# Substitutions in a minibinder against a chitin-binding type-2 domain-containing protein

The target is a chitin-binding type-2 domain-containing protein from Sarcoptiformes, or possibly one domain of it.

Target sequence: MARIYFTLTVVMVLTLVSTNMAQKSRVKRQSNAYRFASGVEFVVPEIRESFSCENRDYGYYADIDNNCQVFHVCVPPAQQFSFFCPNTTIFDQRLLVCQDESFATPCRDAERFYVINQNFGVTDPEKLITI

Starting binder sequence: SEKIEKLRERFEKLKKRVEKGDPSMTAEKVQEELEEIVEDYIEEDGEDSETAKALIAVLKAWYEILKLNKNPKLLVENQLNDMEQFIDYLEDNQ

All structures and binding changes described here are computed predictions, not laboratory measurements.

## Leucine 55 to valine

Does changing the binder's leucine 55 to valine affect how it binds the target? It doesn't appear to in the prediction, so the starting design remains the running best.

Neither side chain makes lasting contact with the target from this spot in helix 3, which probably explains why a smaller hydrophobic residue serves equally well. Elsewhere, binder Leu68 picks up a contact with target Leu128, to no evident benefit.

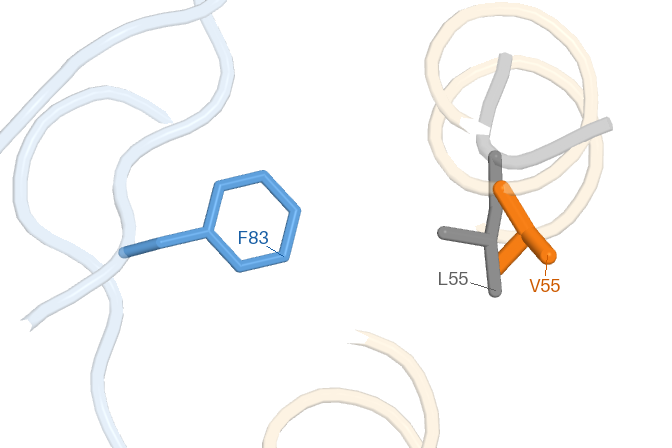
Leucine 55 to valine, with the old side chain in gray, the new one in orange and target Phe83 in blue. Here and below, any dashes link polar atoms that lie close in one sampled model; the text goes by what most predictions agree on, which may be fewer bonds.

## Lysine 53 to tyrosine

True or false: relative to the running best, would lysine 53 to tyrosine favor binding? False; predicted binding is essentially unaffected, and the substitution is not kept.

An aromatic ring can help when it has a surface to lie against, but neither lysine nor tyrosine settles against the target from this helix 3 position.

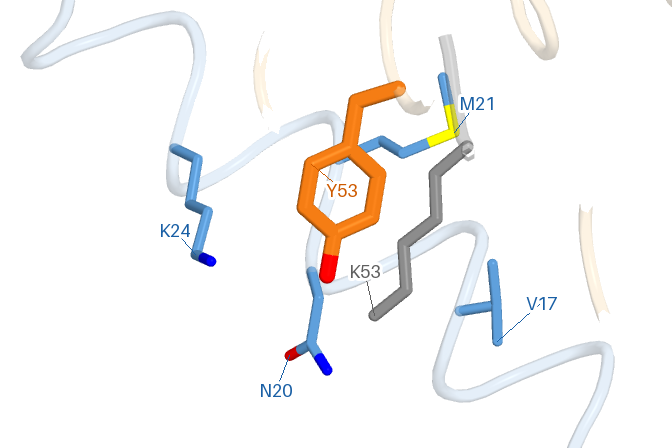
Lysine 53 to tyrosine, shown with target Val17, Asn20, Met21 and Lys24.

## Glutamate 50 to glutamine, asparagine 69 to serine, aspartate 92 to lysine

Following these three substitutions, how does the binder compare with the running best? It is predicted to bind worse and is set aside.

The binder's loop residue Asn69 hydrogen-bonds to the backbone of target Leu95, a contact the shorter serine loses. In helix 4, binder Asp92 hydrogen-bonds to the backbone and side chain of target Ser38, whereas lysine only grazes target Phe36. Binder Gln50 adds faint contacts, and the binder shifts position. The lost hydrogen bonds are a plausible cause, though no single substitution can be blamed.

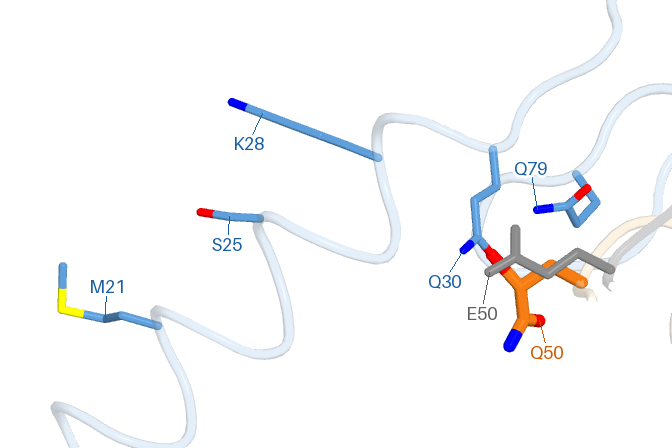
Glutamate 50 to glutamine, shown with target residues including Gln30 and Gln79.

## Aspartate 92 to glutamate

Does aspartate 92 to glutamate affect binding? It seems to: predicted binding improves, and this variant becomes the running best.

Binder Glu92 preserves the hydrogen bonds to target Ser38 and also rests against target Ala37 and Ser38. Its extra methylene probably lets the same carboxylate reach this target loop with a closer fit.

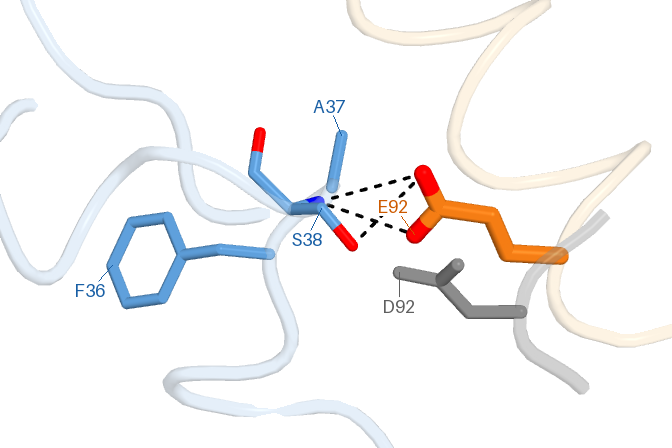
Aspartate 92 to glutamate, shown with target Phe36, Ala37 and Ser38.

## Glutamate 35 to leucine, glutamate 50 to aspartate, isoleucine 56 to phenylalanine

Is it true that this combination would favor binding over the running best? No; computed binding is about the same, and none of it is carried forward.

Binder positions 35, in helix 2, and 56, in helix 3, have no stable target contact before or after. Shortening binder Glu50 gives up its hydrogen bond to target Gln79. Meanwhile binder Tyr89 gains a hydrogen bond to target Asn32, and binder Ala57 meets target Tyr58, so gains and losses may cancel.

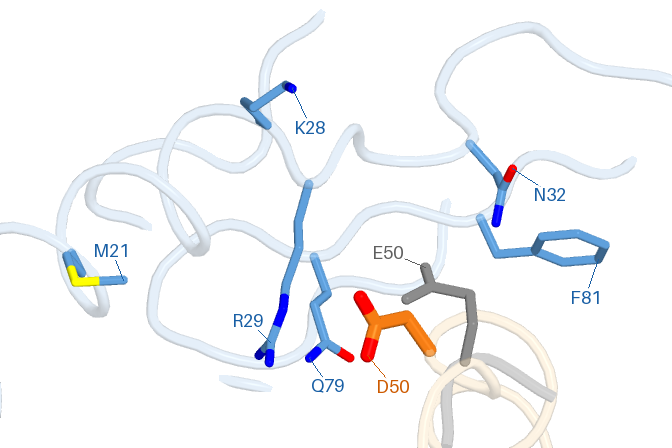
Glutamate 50 to aspartate, shown with target residues including Arg29, Asn32 and Gln79.

## Asparagine 78 to valine

Following asparagine 78 to valine, how does the binder compare with the running best? It is predicted to bind far worse, so asparagine stays.

From helix 4, binder Asn78 lies against target Val97 and Cys98 and hydrogen-bonds to the latter's backbone. Valine's side chain cannot make that bond, and its branched shape suits helices poorly. Either could matter, but the variant cannot be placed reliably on the target, so its contacts are unknown.

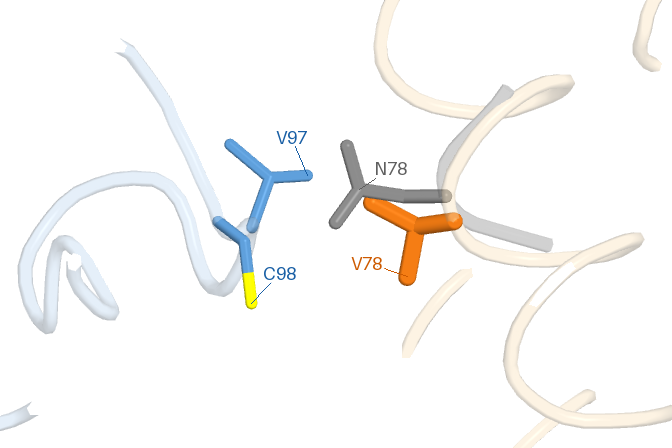
Asparagine 78 to valine, laid onto the earlier design's pose, with target Val97 and Cys98.

## Glutamate 35 to glutamine, lysine 60 to arginine, aspartate 82 to serine

Do these substitutions affect how the binder binds? They don't appear to in the prediction, and the running best stands.

Binder position 35 remains out of contact, and arginine loses the contact that binder Lys60 makes with target Tyr58. In helix 4, Ser82 sits against target Phe83, which the aspartate only brushes. The binder also shifts, bringing its Val58 against target Val73. These small exchanges may balance out.

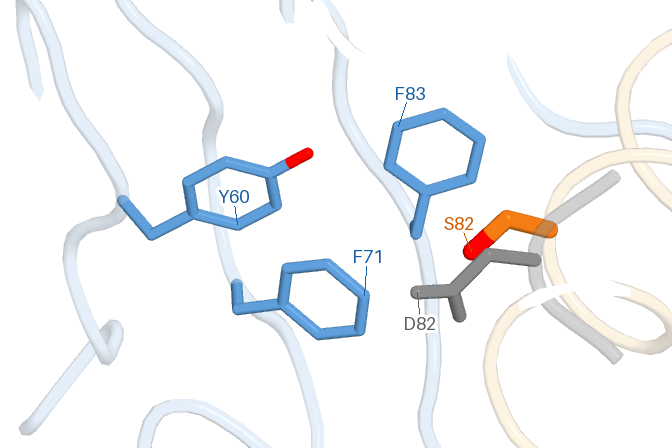
Aspartate 82 to serine, shown with target Tyr60, Phe71 and Phe83.

## Glutamine 85 to tryptophan

True or false: would glutamine 85 to tryptophan favor binding? False; it is predicted to disfavor binding greatly and is discarded.

Binder Gln85, in helix 4, lies along target Phe83 and Phe84 and hydrogen-bonds to the Phe84 backbone. Those aromatic neighbors might seem to invite a ring, but tryptophan is probably too bulky and cannot reproduce the amide's bonding geometry. No dependable bound arrangement emerges to confirm this.

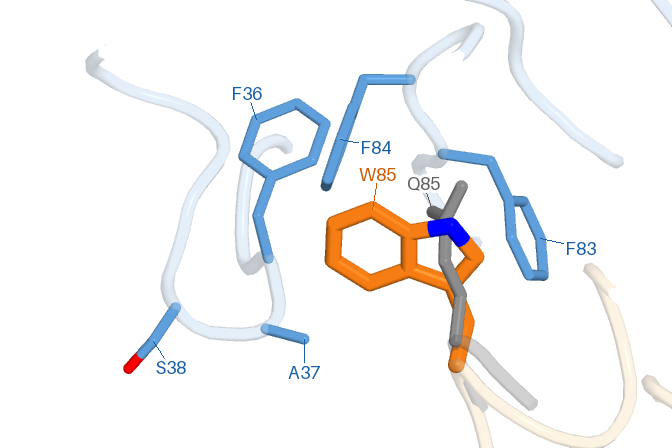
Glutamine 85 to tryptophan, laid onto the earlier design's pose, with target residues including Phe83 and Phe84.

## Alanine 54 to methionine, glutamate 64 to leucine, aspartate 82 to asparagine

With these substitutions, how does the binder compare with the running best? It is predicted to bind better, and all three are carried forward.

In helix 3, binder Ala54 touches target Phe81, while the long, flexible methionine also reaches target Val73, Val75 and Gln79. Binder Leu64 keeps the glutamate's contact with target Phe120 and adds target Leu96 and Asn119. Binder Asn82 settles against target Phe83.

As the binder shifts, its Glu50 forms a salt bridge with target Arg35, and its Glu92 leaves target Ala37. Covering more hydrophobic surface with less charge beside it likely helps, but the credit belongs to the set.

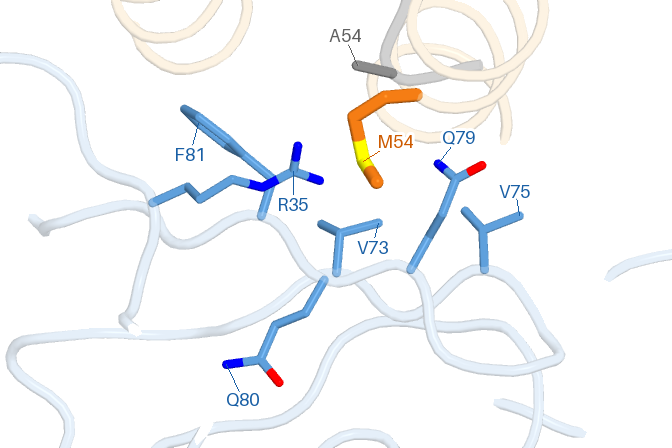
Alanine 54 to methionine, shown with target residues including Val73, Val75, Gln79 and Phe81.

## Isoleucine 56 to leucine

Does isoleucine 56 to leucine make a difference to binding? The prediction suggests not, and isoleucine stays.

Both isomers merely skim target Tyr58 from helix 3, so moving the side chain's branch point probably has little to act on.

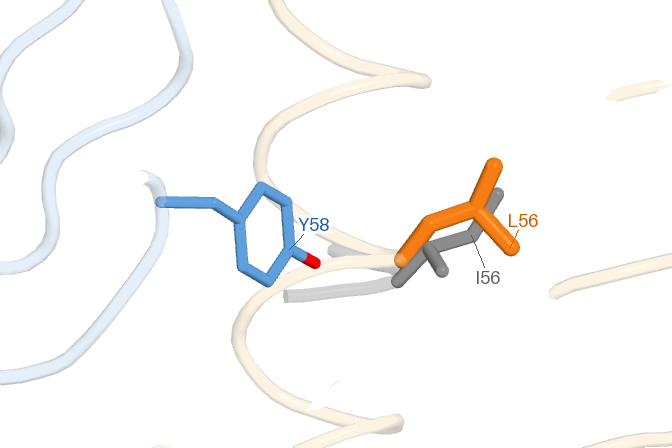
Isoleucine 56 to leucine, shown with target Tyr58.

## Glutamine 85 to phenylalanine

Is it true that glutamine 85 to phenylalanine would favor binding over the running best? No; computed binding is far weaker, and glutamine is retained.

The variant has no trustworthy placement on the target. Phenylalanine is smaller than tryptophan, but it too removes the amide that bonds to the backbone of target Phe84. Together, these variants suggest that this site needs a slender polar partner.

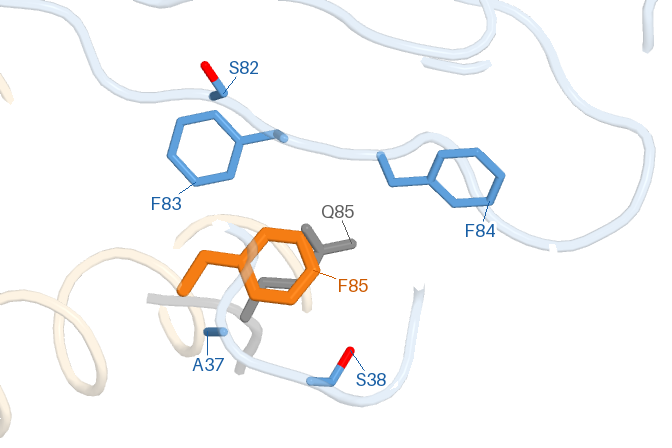
Glutamine 85 to phenylalanine, shown with target residues including Ser82, Phe83 and Phe84.

## Alanine 57 to leucine, isoleucine 65 to threonine, asparagine 69 to isoleucine

Following these substitutions, how does binding compare with the running best? It is predicted to be worse, and the variant is dropped.

Binder Leu57, in helix 3, retains alanine's contacts with target Tyr58 and Tyr60 and extends to target Val73 and Phe120, while binder Ala61 loses touch with that phenylalanine. Binder Thr65 still meets target Leu96, though with a more polar side chain. Binder Ile69 touches target Leu95 without asparagine's hydrogen bond. The losses may outweigh leucine's wider reach, but their effects cannot be separated.

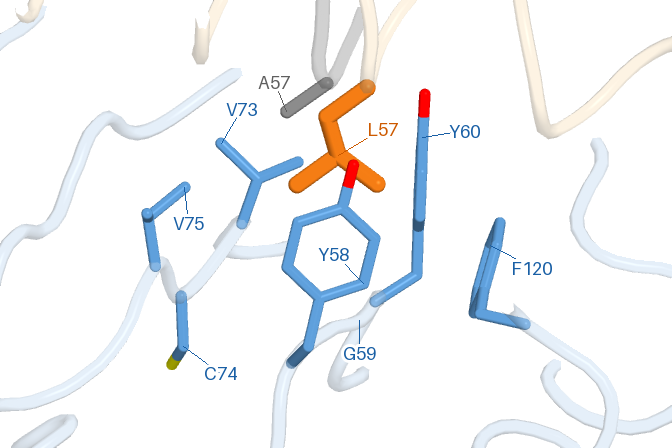
Alanine 57 to leucine, shown with target residues including Tyr58, Tyr60, Val73 and Phe120.

## Leucine 64 to tyrosine

Does leucine 64 to tyrosine affect binding? It doesn't appear to in the prediction, so leucine remains.

Tyrosine keeps the contacts with target Asn119 and Phe120, gives up target Leu96, and hydrogen-bonds to the backbone of target Gly121. Binder Asn69 meanwhile loses its hydrogen bond to target Leu95. This looks like an even trade, and suggests that the latter bond is not indispensable.

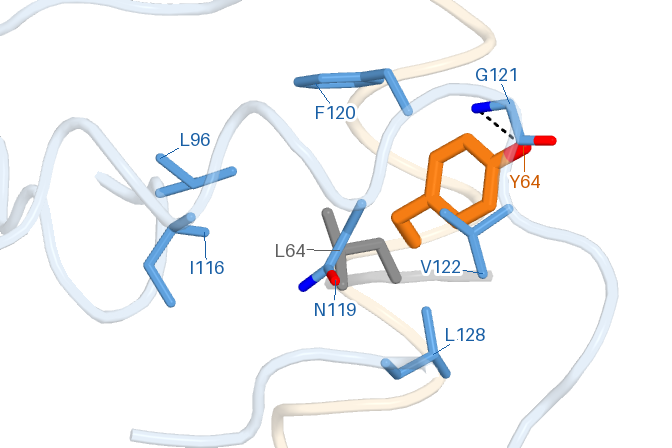
Leucine 64 to tyrosine, shown with target residues including Leu96, Asn119, Phe120 and Gly121.

## Alanine 57 to lysine, alanine 61 to phenylalanine, asparagine 69 to glutamate

True or false: would this combination favor binding? False; it is expected to weaken binding and is not adopted.

Binder Lys57 only brushes target Tyr58 and Phe120, and its backbone no longer bonds to target Tyr60. Binder Phe61 leaves that tyrosine too, while gaining target Leu96, Ile116 and Asn119. Binder Glu69 lacks the hydrogen bond to target Leu95.

The binder moves, separating its Met54 from target Gln79 and Phe81, and its Asp48 replaces Glu50 as the partner of target Arg35. Larger residues in place of the alanines may keep helix 3 from seating as before.

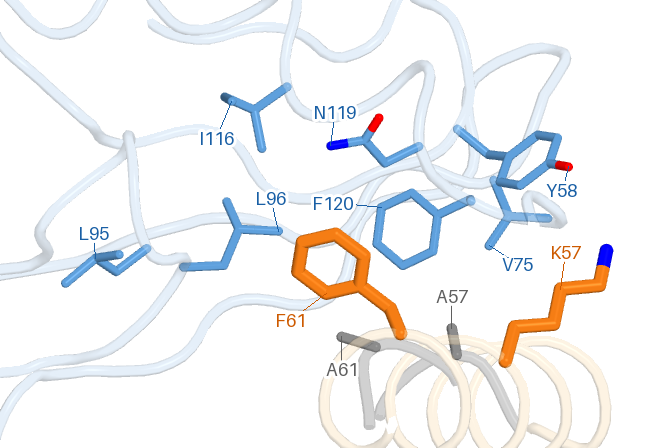
Alanine 61 to phenylalanine and alanine 57 to lysine, shown with target residues including Tyr58, Leu96, Ile116 and Phe120.

## Alanine 57 to lysine, phenylalanine 86 to tyrosine, tyrosine 89 to phenylalanine

After these substitutions, how does the binder compare with the running best? Its predicted binding is far worse, and none is kept.

Binder Lys57 again loses the backbone bond to target Tyr60. In helix 4, both altered rings leave target Phe81: binder Tyr86 makes no lasting contact, and binder Phe89 lies against target Arg35, Phe36 and Ala37. The repositioned binder also loses its Glu50 salt bridge and the contact between its Met54 and target Val73. Disturbing both helices at once may explain the size of the drop.

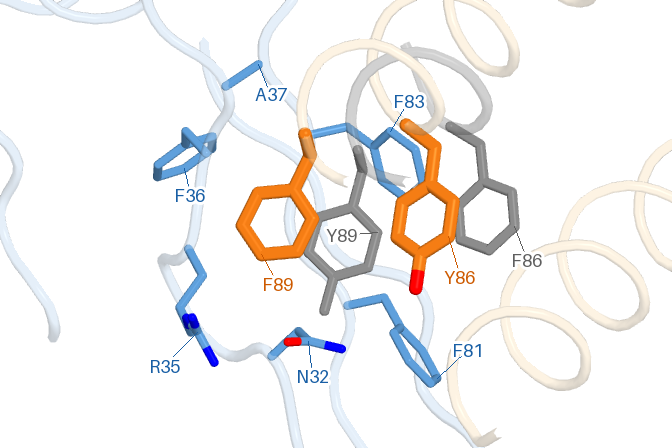
Tyrosine 89 to phenylalanine and phenylalanine 86 to tyrosine, shown with target residues including Arg35, Phe36, Ala37 and Phe81.

## Isoleucine 65 to valine, asparagine 78 to proline, phenylalanine 86 to tyrosine

Do these substitutions affect binding? They seem to: predicted binding weakens sharply, and the running best is unchanged.

Binder Val65 still meets target Leu96, and binder Tyr86 trades target Phe81 for Phe83. Binder Pro78 touches target Val97 but loses target Cys98, hydrogen bond included. The binder shifts, breaking its Glu50 salt bridge and drawing its Met54 away from target Val73 and Val75.

Proline tends to distort helices, and the earlier valine result makes position 78 a likely contributor, although Tyr86 also appears in another variant that fares far worse.

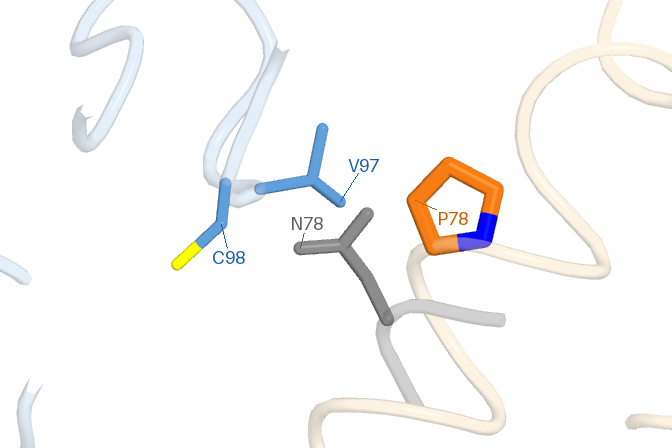
Asparagine 78 to proline, shown with target Val97 and Cys98.

## The resulting design

The best design overall combines alanine 54 to methionine, glutamate 64 to leucine, aspartate 82 to asparagine and aspartate 92 to glutamate. It is predicted to bind far better than the starting design, and its interface is modelled with confidence.

Final binder sequence: SEKIEKLRERFEKLKKRVEKGDPSMTAEKVQEELEEIVEDYIEEDGEDSETAKMLIAVLKAWYLILKLNKNPKLLVENQLNNMEQFIDYLEENQ

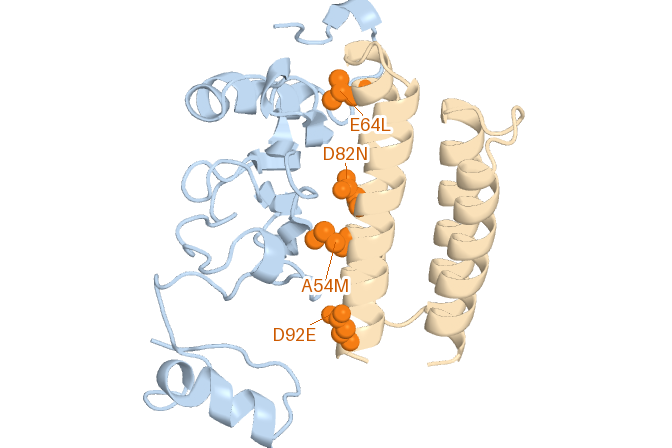
The whole final complex, with the target in pale blue, the binder in pale orange and side chains that differ from the start as orange spheres.

## What this target wants from a binder

The predictions favor a binder whose helices 3 and 4 cover the target's hydrophobic side chains while polar groups bond to its backbone. The clearest preferences are in helix 4: amides at binder Asn78 and Gln85 for target Cys98 and Phe84, and glutamate over aspartate at binder position 92 for target Ser38.

Evidence from combined substitutions is less direct. It favors a long hydrophobic residue at binder position 54, for target Val73, Val75 and Phe81, and small alanines at 57 and 61, near target Tyr58 and Tyr60. Leucine or tyrosine at binder position 64 suits target Phe120, and a neutral asparagine at 82 suits target Phe83. It also supports keeping binder Glu50, Ile65, Asn69, Phe86 and Tyr89.

The substitutions tried at binder positions 35, 53, 55 and 56 offer little. The predictions argue most strongly against aromatic rings at 85 and valine or proline at 78, and more tentatively against enlarging 57 or 61, replacing Asn69, or adding a hydroxyl to Phe86.